The target is the Ben and cat operon transcriptional regulator from Blautia, and the binder is a nanobody.

Target sequence: MDLKQLQYFVACAQTGSFSDATKVLYSTQPSVSKVIKSLEDTLGMQLFERLPRGIRLTVQGQKVYHYACRITNEIDVLENMASRRLLTVKYKL

Starting nanobody: QVQLVESGGGLVQPGRSLRLSCAASGYTISNKVLAWYRQAPGKQRELVASITSDGNPPYADSVKGRFTISRDNGKNTVYLQMNSLKPEDTAVYYCNVVVSGYWGQGTQVTVSS

Folding the sequences together gives this model.
Amino acid sequence: MDLKQLQYFVACAQTGSFSDATKVLYSTQPSVSKVIKSLEDTLGMQLFERLPRGIRLTVQGQKVYHYACRITNEIDVLENMASRRLLTVKYKL
Amino acid sequence: QVQLVESGGGLVQPGRSLRLSCAASGYTISNKVLAWYRQAPGKQRELVASITSDGNPPYADSVKGRFTISRDNGKNTVYLQMNSLKPEDTAVYYCNVVVSGYWGQGTQVTVSS
């Protein structure tokens, strides 16, 4: 399980389809589908159910989504904090 | 503390224009992907447009040619220019940092005669 898998999962949940997830991930639908399949295999659970007009989180998917959002948020905070520190050091040198 | 604040919504007649803004504070957006979503009453939220630091922004088919997403990194802000507004564009518009949990509270856009 890696961060890319969780990020792709969050994007699919937020957009409601693999097709729209490509637009926010700047990726392809085969790549998105493969990453989601790999995550489901790793967790041993189905995270999405297919609908005529996209996808929806399963009950298990909703639980995973809660933790996935927290993980991606904390990584995002760390990345933003590090970027601000580098800029501060650059200006002081 | 990260905040996203949408503004620029309102009540307008069909065919008119609005410009939405999403200002970020406590967070630098310059190398992030941001997106606009909208949700009409009784409907699922849908992606409207997204933007990176470079490249052509993708749009929902229903807004192509009418809406333009843009960004001003100096103001830490993302915009949605909405031209030729239709009643079908009536919704709450949200901005979001892609793959994060950072959402604004939304701004209402109402298009009616």
């Amino acid at each position: 399980m890696d961060l890319k898998q969780l990020q792709y999962f969050v994007a699919c949940a937020q957009t409601g389809s693999f097709s729209d997830a490509t637009k926010v991930l700047y990726s392809t639908q085969p790549s998105v589908s493969k990453v989601i399949k790999s995550l489901e295999d790793t967790l041993g659970m189905q995270l999405f159910e297919r609908l005529p007009r996209g996808i929806r989180l399963t009950v298990q998917g909703q639980k995973v989504y809660h933790y996935a959002c927290r993980i991606t948020n904390e990584i995002d905070v760390l990345e933003n904090m590090a970027s601000r520190r580098l800029l501060t050091v650059k200006y002081k040198l | 503390q990260v905040q996203l604040v949408e503004s620029g919504g309102g009540l307008v007649q069909p065919g008119r224009s609005l410009r939405l803004s999403c200002a970020a504070s406590g967070y630098t957006i310059s190398n992030k992907v941001l997106a606009w979503y909208r949700q009409a009453p009784g409907k699922q939220r849908e992606l409207v447009a997204s933007i990176t630091s470079d490249g052509n922004p993708p749009y929902a088919d229903s807004v192509k040619g009418r809406f333009t997403i843009s960004r001003d990194n100096g103001k830490n802000t993302v915009y949605l220019q909405m031209n030729s507004l239709k009643p079908e564009d009536t919704a709450v518009y949200y901005c979001n940092v892609v793959v994060s949990g950072y959402w604004g509270q939304g701004t209402q856009v109402t298009v009616s005669s």

Everything said here about structure or binding is a computed prediction, not a laboratory observation.

## S50R and S100L

The starting nanobody is the first working design. This candidate changes two of its serines. In CDR2, S50 sits at a busy spot: its side chain hydrogen-bonds to the backbone of target K23 and to target Y26, its own backbone also bonds to Y26, and it packs against target V24. In CDR3, the backbone of S100 hydrogen-bonds to target Q14. The replacements are a long, charged arginine and a greasy leucine.

The S50R, S100L variant is predicted to bind the target far less avidly than the working design, which stays unchanged. The model finds no dependable placement for this candidate, so there are no new contacts to read. Arginine is much larger than serine and may not fit where S50 sits, but the two changes came together and the blame can't be divided.

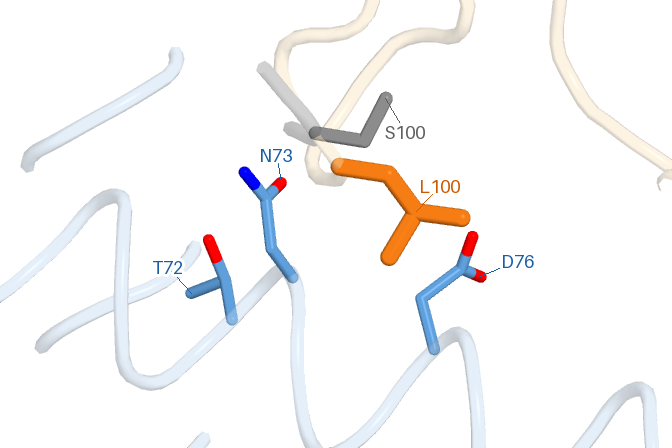
Close-up of S100L laid onto the earlier design's pose, with the old side chain in gray, the new one in orange and target residues T72, N73 and D76 in blue. These views use one predicted model apiece and draw its polar contacts as dashes; some don't hold up in repeat predictions, and the text doesn't count them.

## I51T

Next to S50 in CDR2, I51 makes only slight contact with target Y26. The replacement, threonine, is smaller and more polar.

Against the target, the I51T form is predicted to perform worse than the working design, so I51 stays. T51 does gain a backbone hydrogen bond to Y26, and binder T28 now touches target R84. The losses are next door: the S50 side chain gives up its bonds to K23 and Y26, and binder P58 no longer packs on Y26. Isoleucine's bulk probably helps hold this stretch of CDR2 in place, even though it touches little of the target itself.

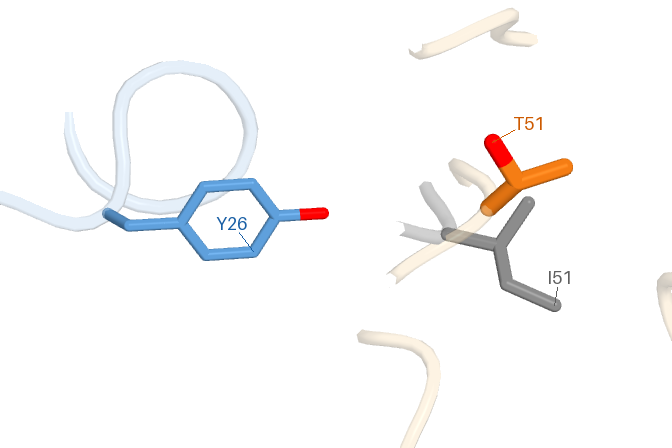
Close-up of I51T beside target residue Y26.

## Y27D and S50N

Y27, in CDR1, hydrogen-bonds to target D76 and packs against D76 and N80. Here it becomes aspartate, while S50, with its cluster of bonds to K23 and Y26, becomes asparagine.

Together, Y27D and S50N appear to impair binding to the target severely, by the model's estimate, and the working design carries on as it was. Again the complex has no reliable predicted arrangement. An aspartate at position 27 would put a negative charge near the target's own negative D76, a likely source of repulsion, though S50N could be just as responsible.

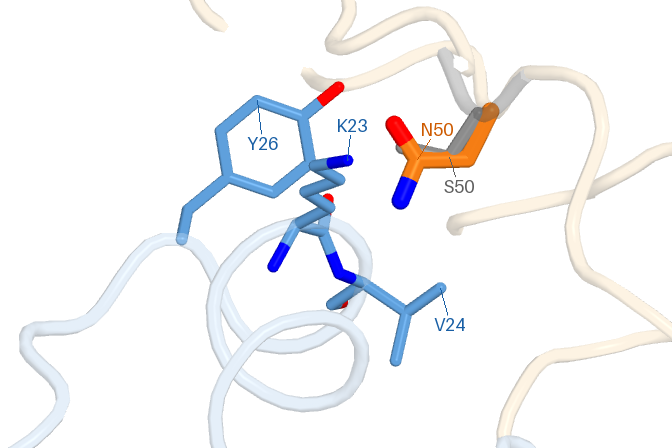
Close-up of S50N laid onto the earlier design's pose, near target residues K23, V24 and Y26.

## V33I, N56Y and Y102H

This candidate touches three loops. V33 in CDR1 packs on target Y26. N56 in CDR2 only grazes Y26, and Y102 in CDR3 lies lightly against target N73, D76 and V77. The first two replacements add bulk, and the third swaps one aromatic ring for a smaller, more polar one.

The V33I, N56Y, Y102H variant is likely, on prediction, to bind the target much less avidly than the working design, which is kept. With no trustworthy pose and three changes at once, the contacts can't say which replacement does the damage.

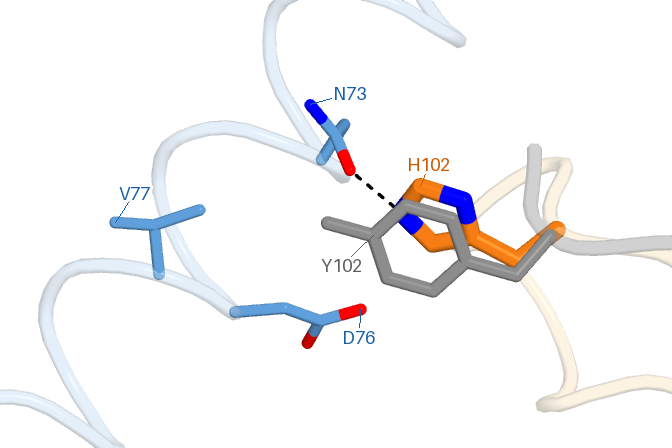
Close-up of Y102H with target residues N73, D76 and V77.

## V99M

V99, in CDR3, packs against target Q7, and its backbone hydrogen-bonds to target T72. Methionine is longer and more flexible but still nonpolar.

Against the target, the V99M form is predicted to perform on a par with the working design, and it is not carried forward. M99 keeps both of valine's contacts and reaches target L25 as well, while binder Y102 now packs on D76. The extra nonpolar contact seems to bring no clear net benefit.

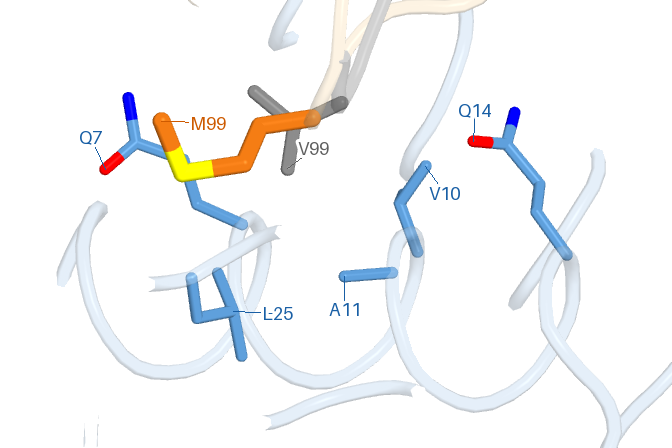
Close-up of V99M among target residues Q7, V10, A11, Q14 and L25.

## S50D and V99G

S50 is changed again, this time to a negatively charged aspartate. Alongside it, V99, which packs on Q7, becomes glycine.

In the model, S50D with V99G appears to impair binding to the target badly, and the working design stands. No settled pose emerges. Glycine has no side chain to replace valine's packing on Q7, which may contribute, but the S50D change alongside it leaves the cause open.

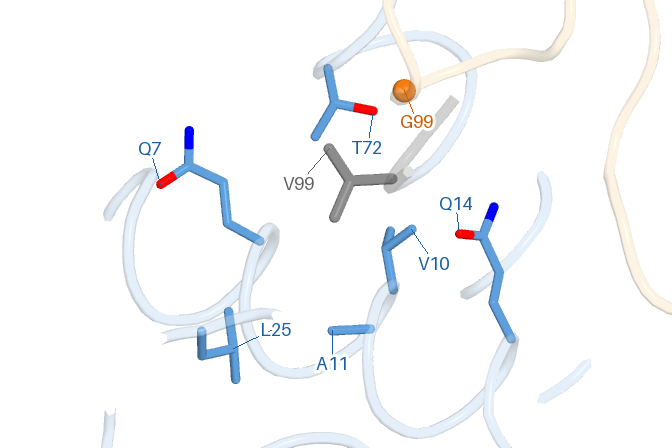
Close-up of V99G with target residues Q7, V10, A11, Q14, L25 and T72.

## P58L, Y59I and Y102L

P58, in CDR2, packs on target K23 and Y26. Its neighbor Y59 brushes K23, and Y102 lies lightly against N73, D76 and V77. All three become aliphatic residues.

The P58L, Y59I, Y102L variant is predicted to bind the target less avidly than the working design, so none of the three is kept. L58 holds on to both of proline's contacts, but I59 and L102 have no lasting contact with the target. Hydrogen bonds from R45 and S50 to the target's backbone also vanish, as does the S100 backbone bond to Q14. Losing two tyrosines, which offer both an aromatic ring and a polar group, probably hurts, though the contacts don't separate the three effects.

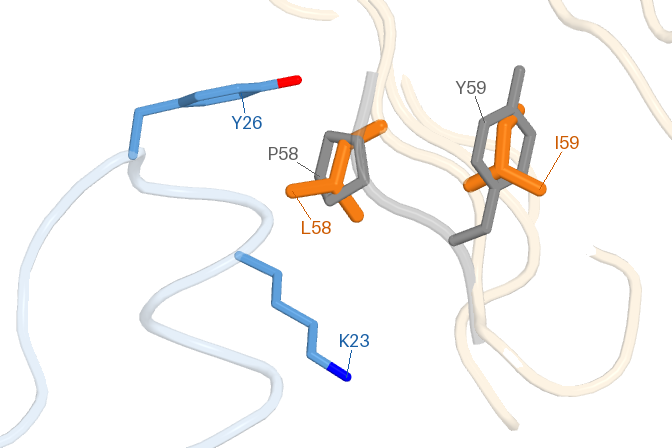
Close-up of P58L and Y59I beside target residues K23 and Y26.

## P57T and P58A

Two neighboring CDR2 prolines change here. P57 barely meets target Y26, while P58 packs on K23 and Y26. Threonine and alanine take their places.

Against the target, the P57T, P58A form is predicted to perform better than the working design, and it becomes the new one. A58 keeps the packing and adds a backbone hydrogen bond to Y26. Binder N56 gains a backbone bond to Y26, Y59 gains one to K23, and S50 packs on Y26. The cost is the S100 backbone bond to Q14. Proline has no backbone NH to offer and is rigid, so removing two of them may let this loop bond more freely. How much each replacement contributes is unknown.

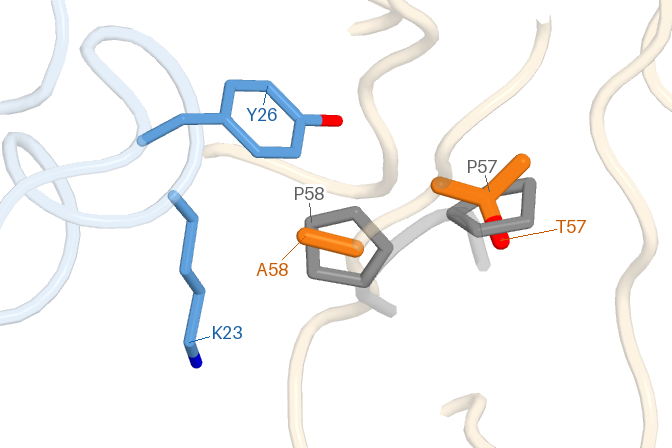
Close-up of P58A and P57T with target residues K23 and Y26.

## S100T

In the working design, S100 now packs against target D76. Threonine keeps serine's hydroxyl and adds a methyl group.

S100T appears to improve binding to the target, according to the prediction, and is carried forward. T100 still packs on D76, its backbone regains the hydrogen bond to Q14, and binder Y102 packs on N73. The small gain in bulk may steady this part of CDR3.

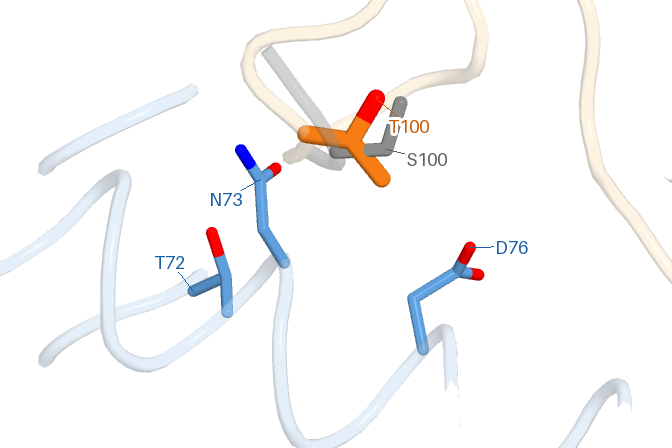
Close-up of S100T with target residues T72, N73 and D76.

## A35K and Y102R

A35, in CDR1, just touches target V24. Y102 now does more than it did at the start: its side chain hydrogen-bonds to the backbone of N73, and it packs on N73 and D76. Both become long, positively charged residues.

The A35K, Y102R variant is likely, in the model's view, to bind the target far less avidly than the working design, which is retained. The complex can't be placed with any assurance. A lysine charge beside nonpolar V24 is a poor match and a plausible culprit, but Y102R was changed at the same time.

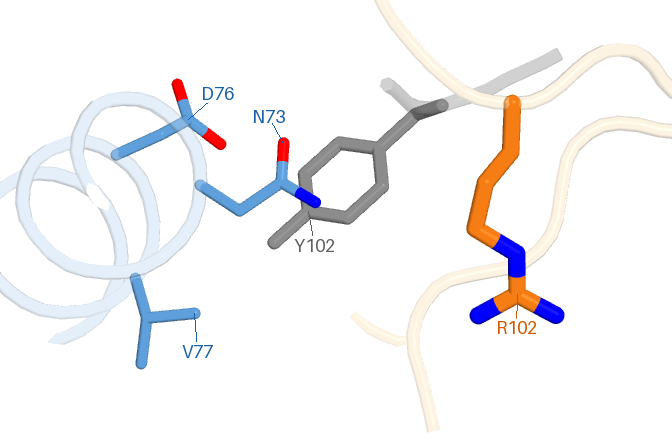
Close-up of Y102R laid onto the earlier design's pose, near target residues N73, D76 and V77.

## N31G, T52N and V99S

N31, in CDR1, has no lasting contact with the target. T52, in CDR2, packs on Y26. V99 packs on Q7 and bonds through its backbone to T72. They become glycine, asparagine and serine.

Against the target, the N31G, T52N, V99S form is predicted to perform better than the working design, and all three replacements are adopted. S99 keeps valine's contacts and adds a side-chain hydrogen bond to the backbone of Q7. N52 still packs on Y26, joined by V33 and N56, and I51 gains a backbone bond there, while A58 lets go of Y26. Serine's polar group suits the neighborhood of polar Q7, but the gain belongs to the trio as a whole.

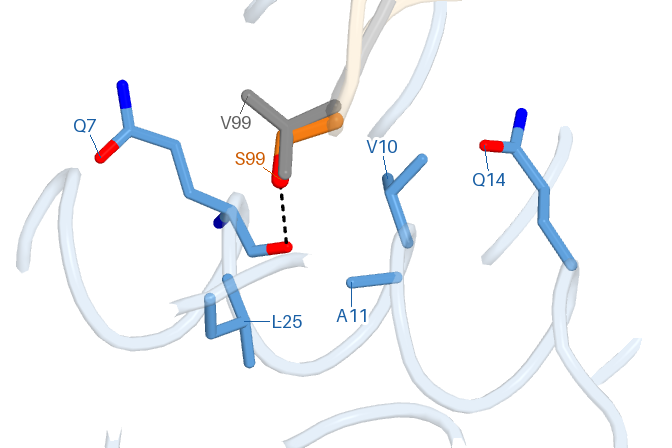
Close-up of V99S among target residues Q7, V10, A11, Q14 and L25.

## S50F and Y59Q

S50 keeps its bonds to K23 and Y26 and now packs on both V24 and Y26. Y59 bonds through its backbone to K23. The replacements are a large aromatic and a flexible polar residue.

S50F with Y59Q appears to impair binding to the target strongly, as predicted, and is dropped. F50 packs on K23 and V24 but makes none of serine's hydrogen bonds, and Q59 has no stable contact. Binder N52 gains a bond to Y26, while V33, L47 and I51 each lose a contact. Phenylalanine's side chain can't hydrogen-bond as serine's does, which probably accounts for part of the loss.

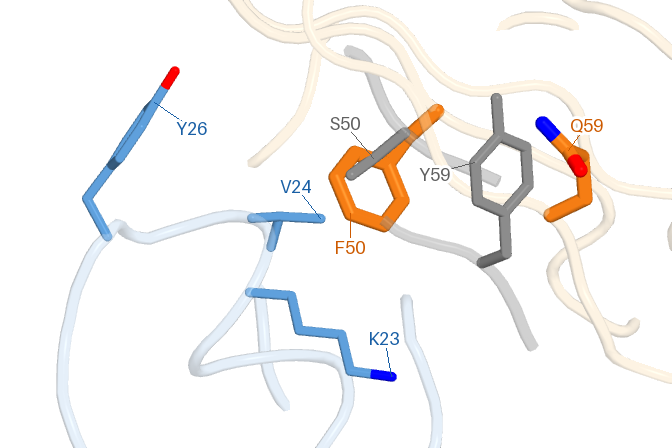
Close-up of S50F and Y59Q with target residues K23, V24 and Y26.

## Y27D, S50Y and Y59D

Y27 still bonds to and packs on D76, S50 still holds K23 and Y26, and Y59 still bonds through its backbone to K23. They become aspartate, tyrosine and aspartate.

The Y27D, S50Y, Y59D variant is predicted to bind the target far less avidly than the working design, which continues unchanged. No convincing pose is found. Aspartate at 27 would again face the like charge of D76, but three simultaneous changes hide the main cause.

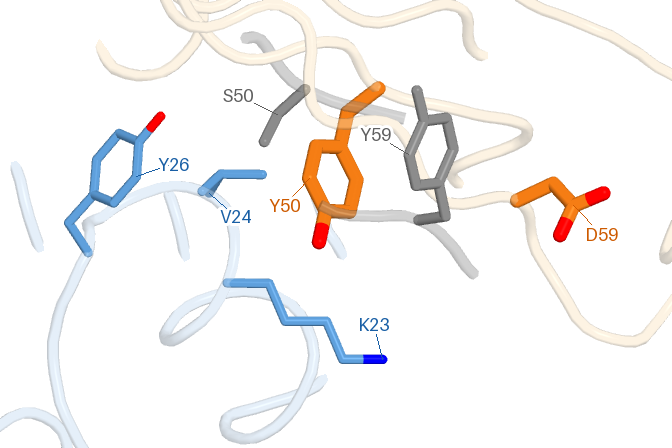
Close-up of S50Y and Y59D with target residues K23, V24 and Y26.

## S50H

Here S50 changes alone, to histidine, which is larger but can still hydrogen-bond.

Against the target, the S50H form is predicted to perform far worse than the working design, so serine stays. H50 packs on K23, V24 and Y26 and keeps a bond to Y26. It loses the side-chain bond to K23's backbone and its own backbone bond to Y26, and contacts from L47, I51 and N56 go too. The larger ring probably displaces its surroundings.

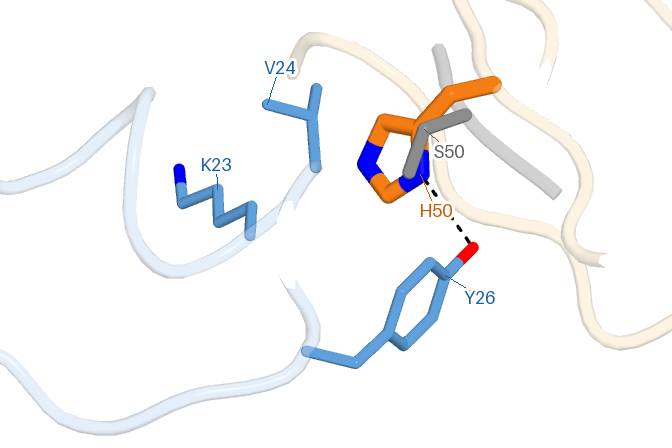
Close-up of S50H with target residues K23, V24 and Y26.

## K32R

K32, in CDR1, forms salt bridges with target D76 and E79. Arginine carries the same positive charge.

K32R appears to have no real effect on binding to the target in the prediction, and lysine is kept. R32 forms the same two salt bridges, so positive charge seems to be what counts here.

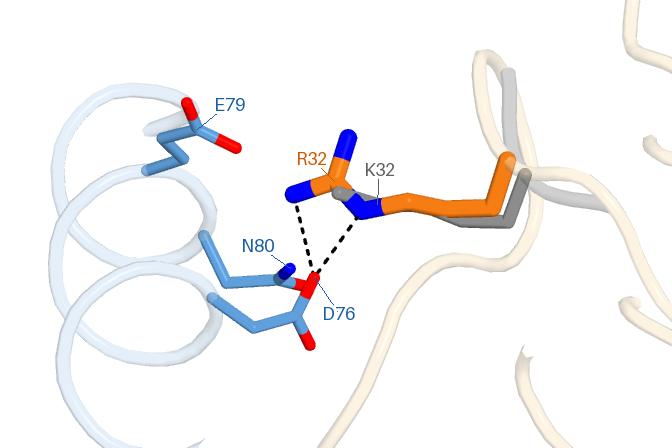
Close-up of K32R with target residues D76, E79 and N80.

## V98L

V98, in CDR3, packs on target V24. Leucine is nonpolar too, but slightly larger.

The V98L variant is likely, by prediction, to bind the target less avidly than the working design, and valine remains. L98 packs on V24 and also L25, and S99 reaches V10. In exchange, V33 loses Y26 and Y37 loses Q14. The added size may push neighboring residues out of position.

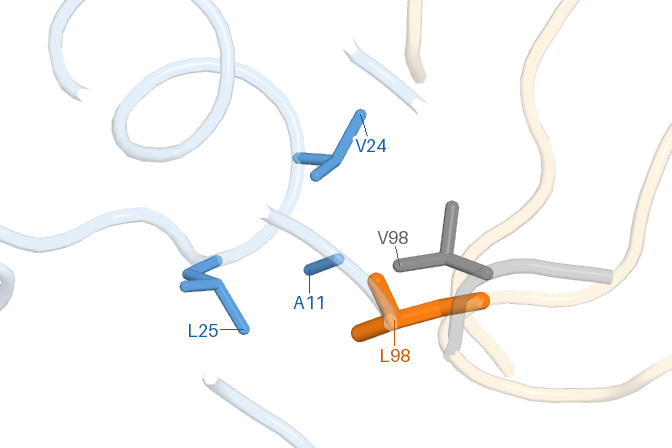
Close-up of V98L with target residues A11, V24 and L25.

## Y27K

Y27 bonds to and packs on D76. Lysine trades the aromatic ring for a positive charge.

Against the target, the Y27K form is predicted to perform on a par with the working design, and tyrosine is kept. K27 forms a salt bridge with D76 and packs on N80. The attraction between opposite charges plausibly makes up for the lost ring.

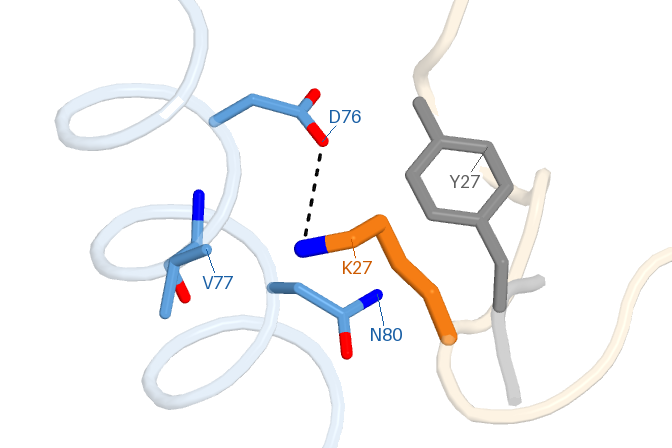
Close-up of Y27K with target residues D76, V77 and N80.

## G101S and Y102M

G101, in CDR3, bonds through its backbone to target N73. The side chain of Y102 bonds to N73's backbone and packs on N73. They become serine and methionine.

G101S with Y102M appears to improve binding to the target, on the model's reckoning, and both are carried forward. S101 keeps the backbone bond, adds a side-chain bond to N73 and packs on C69. M102 gives up tyrosine's hydrogen bond but packs on both N73 and D76. Serine's added polar group likely helps at N73, though the pair was never split.

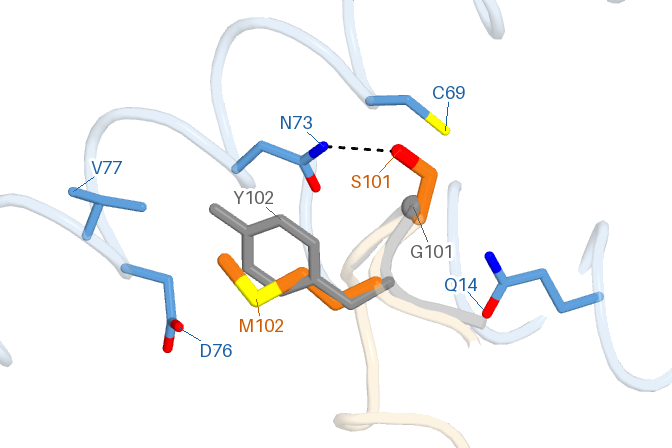
Close-up of Y102M and G101S with target residues Q14, C69, N73, D76 and V77.

## The final design

This last candidate is the overall best, predicted to bind far better than the starting nanobody. It carries N31G, T52N, P57T, P58A, V99S, S100T, G101S and Y102M.

Final nanobody: QVQLVESGGGLVQPGRSLRLSCAASGYTISGKVLAWYRQAPGKQRELVASINSDGNTAYADSVKGRFTISRDNGKNTVYLQMNSLKPEDTAVYYCNVVSTSMWGQGTQVTVSS

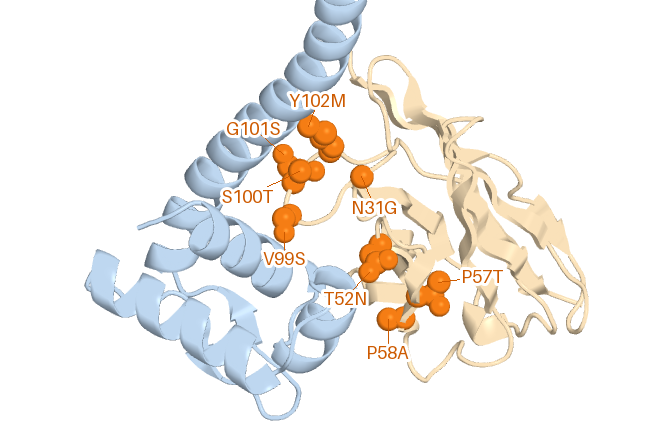
The whole final complex, with the target in pale blue, the binder in pale orange and the side chains that differ from the start shown as orange spheres.

## What this target wants from a binder

The predictions favor a small serine at binder position 50, where it bonds to target K23 and Y26. Histidine alone is costly there, and every other replacement tried at 50 sits in a candidate that fares far worse. Around it, keep isoleucine at 51. Alanine at 58, tested only with threonine at 57, goes with a better result than the prolines. Tyrosine at 59 is the safer choice, since its replacements appear only in losing combinations.

In CDR1, the target's acidic D76 and E79 favor positive charge at 32, as either lysine or arginine. Position 27 accepts tyrosine or lysine; aspartate is best avoided, although it was never tested alone.

In CDR3, keep valine at 98, where even leucine costs something. Small polar residues look favorable from 99 to 101: threonine at 100 has the clearest support, while the serines at 99 and 101 arrived with other changes. Methionine at 99 is tolerated in the starting design. At 102, methionine works alongside S101, whereas histidine, leucine and arginine appear only in combinations that lose.

The broad lesson is to match the target's acidic patch with positive charge, keep side chains small where the fit is tight, and not assume that extra contacts mean stronger predicted binding.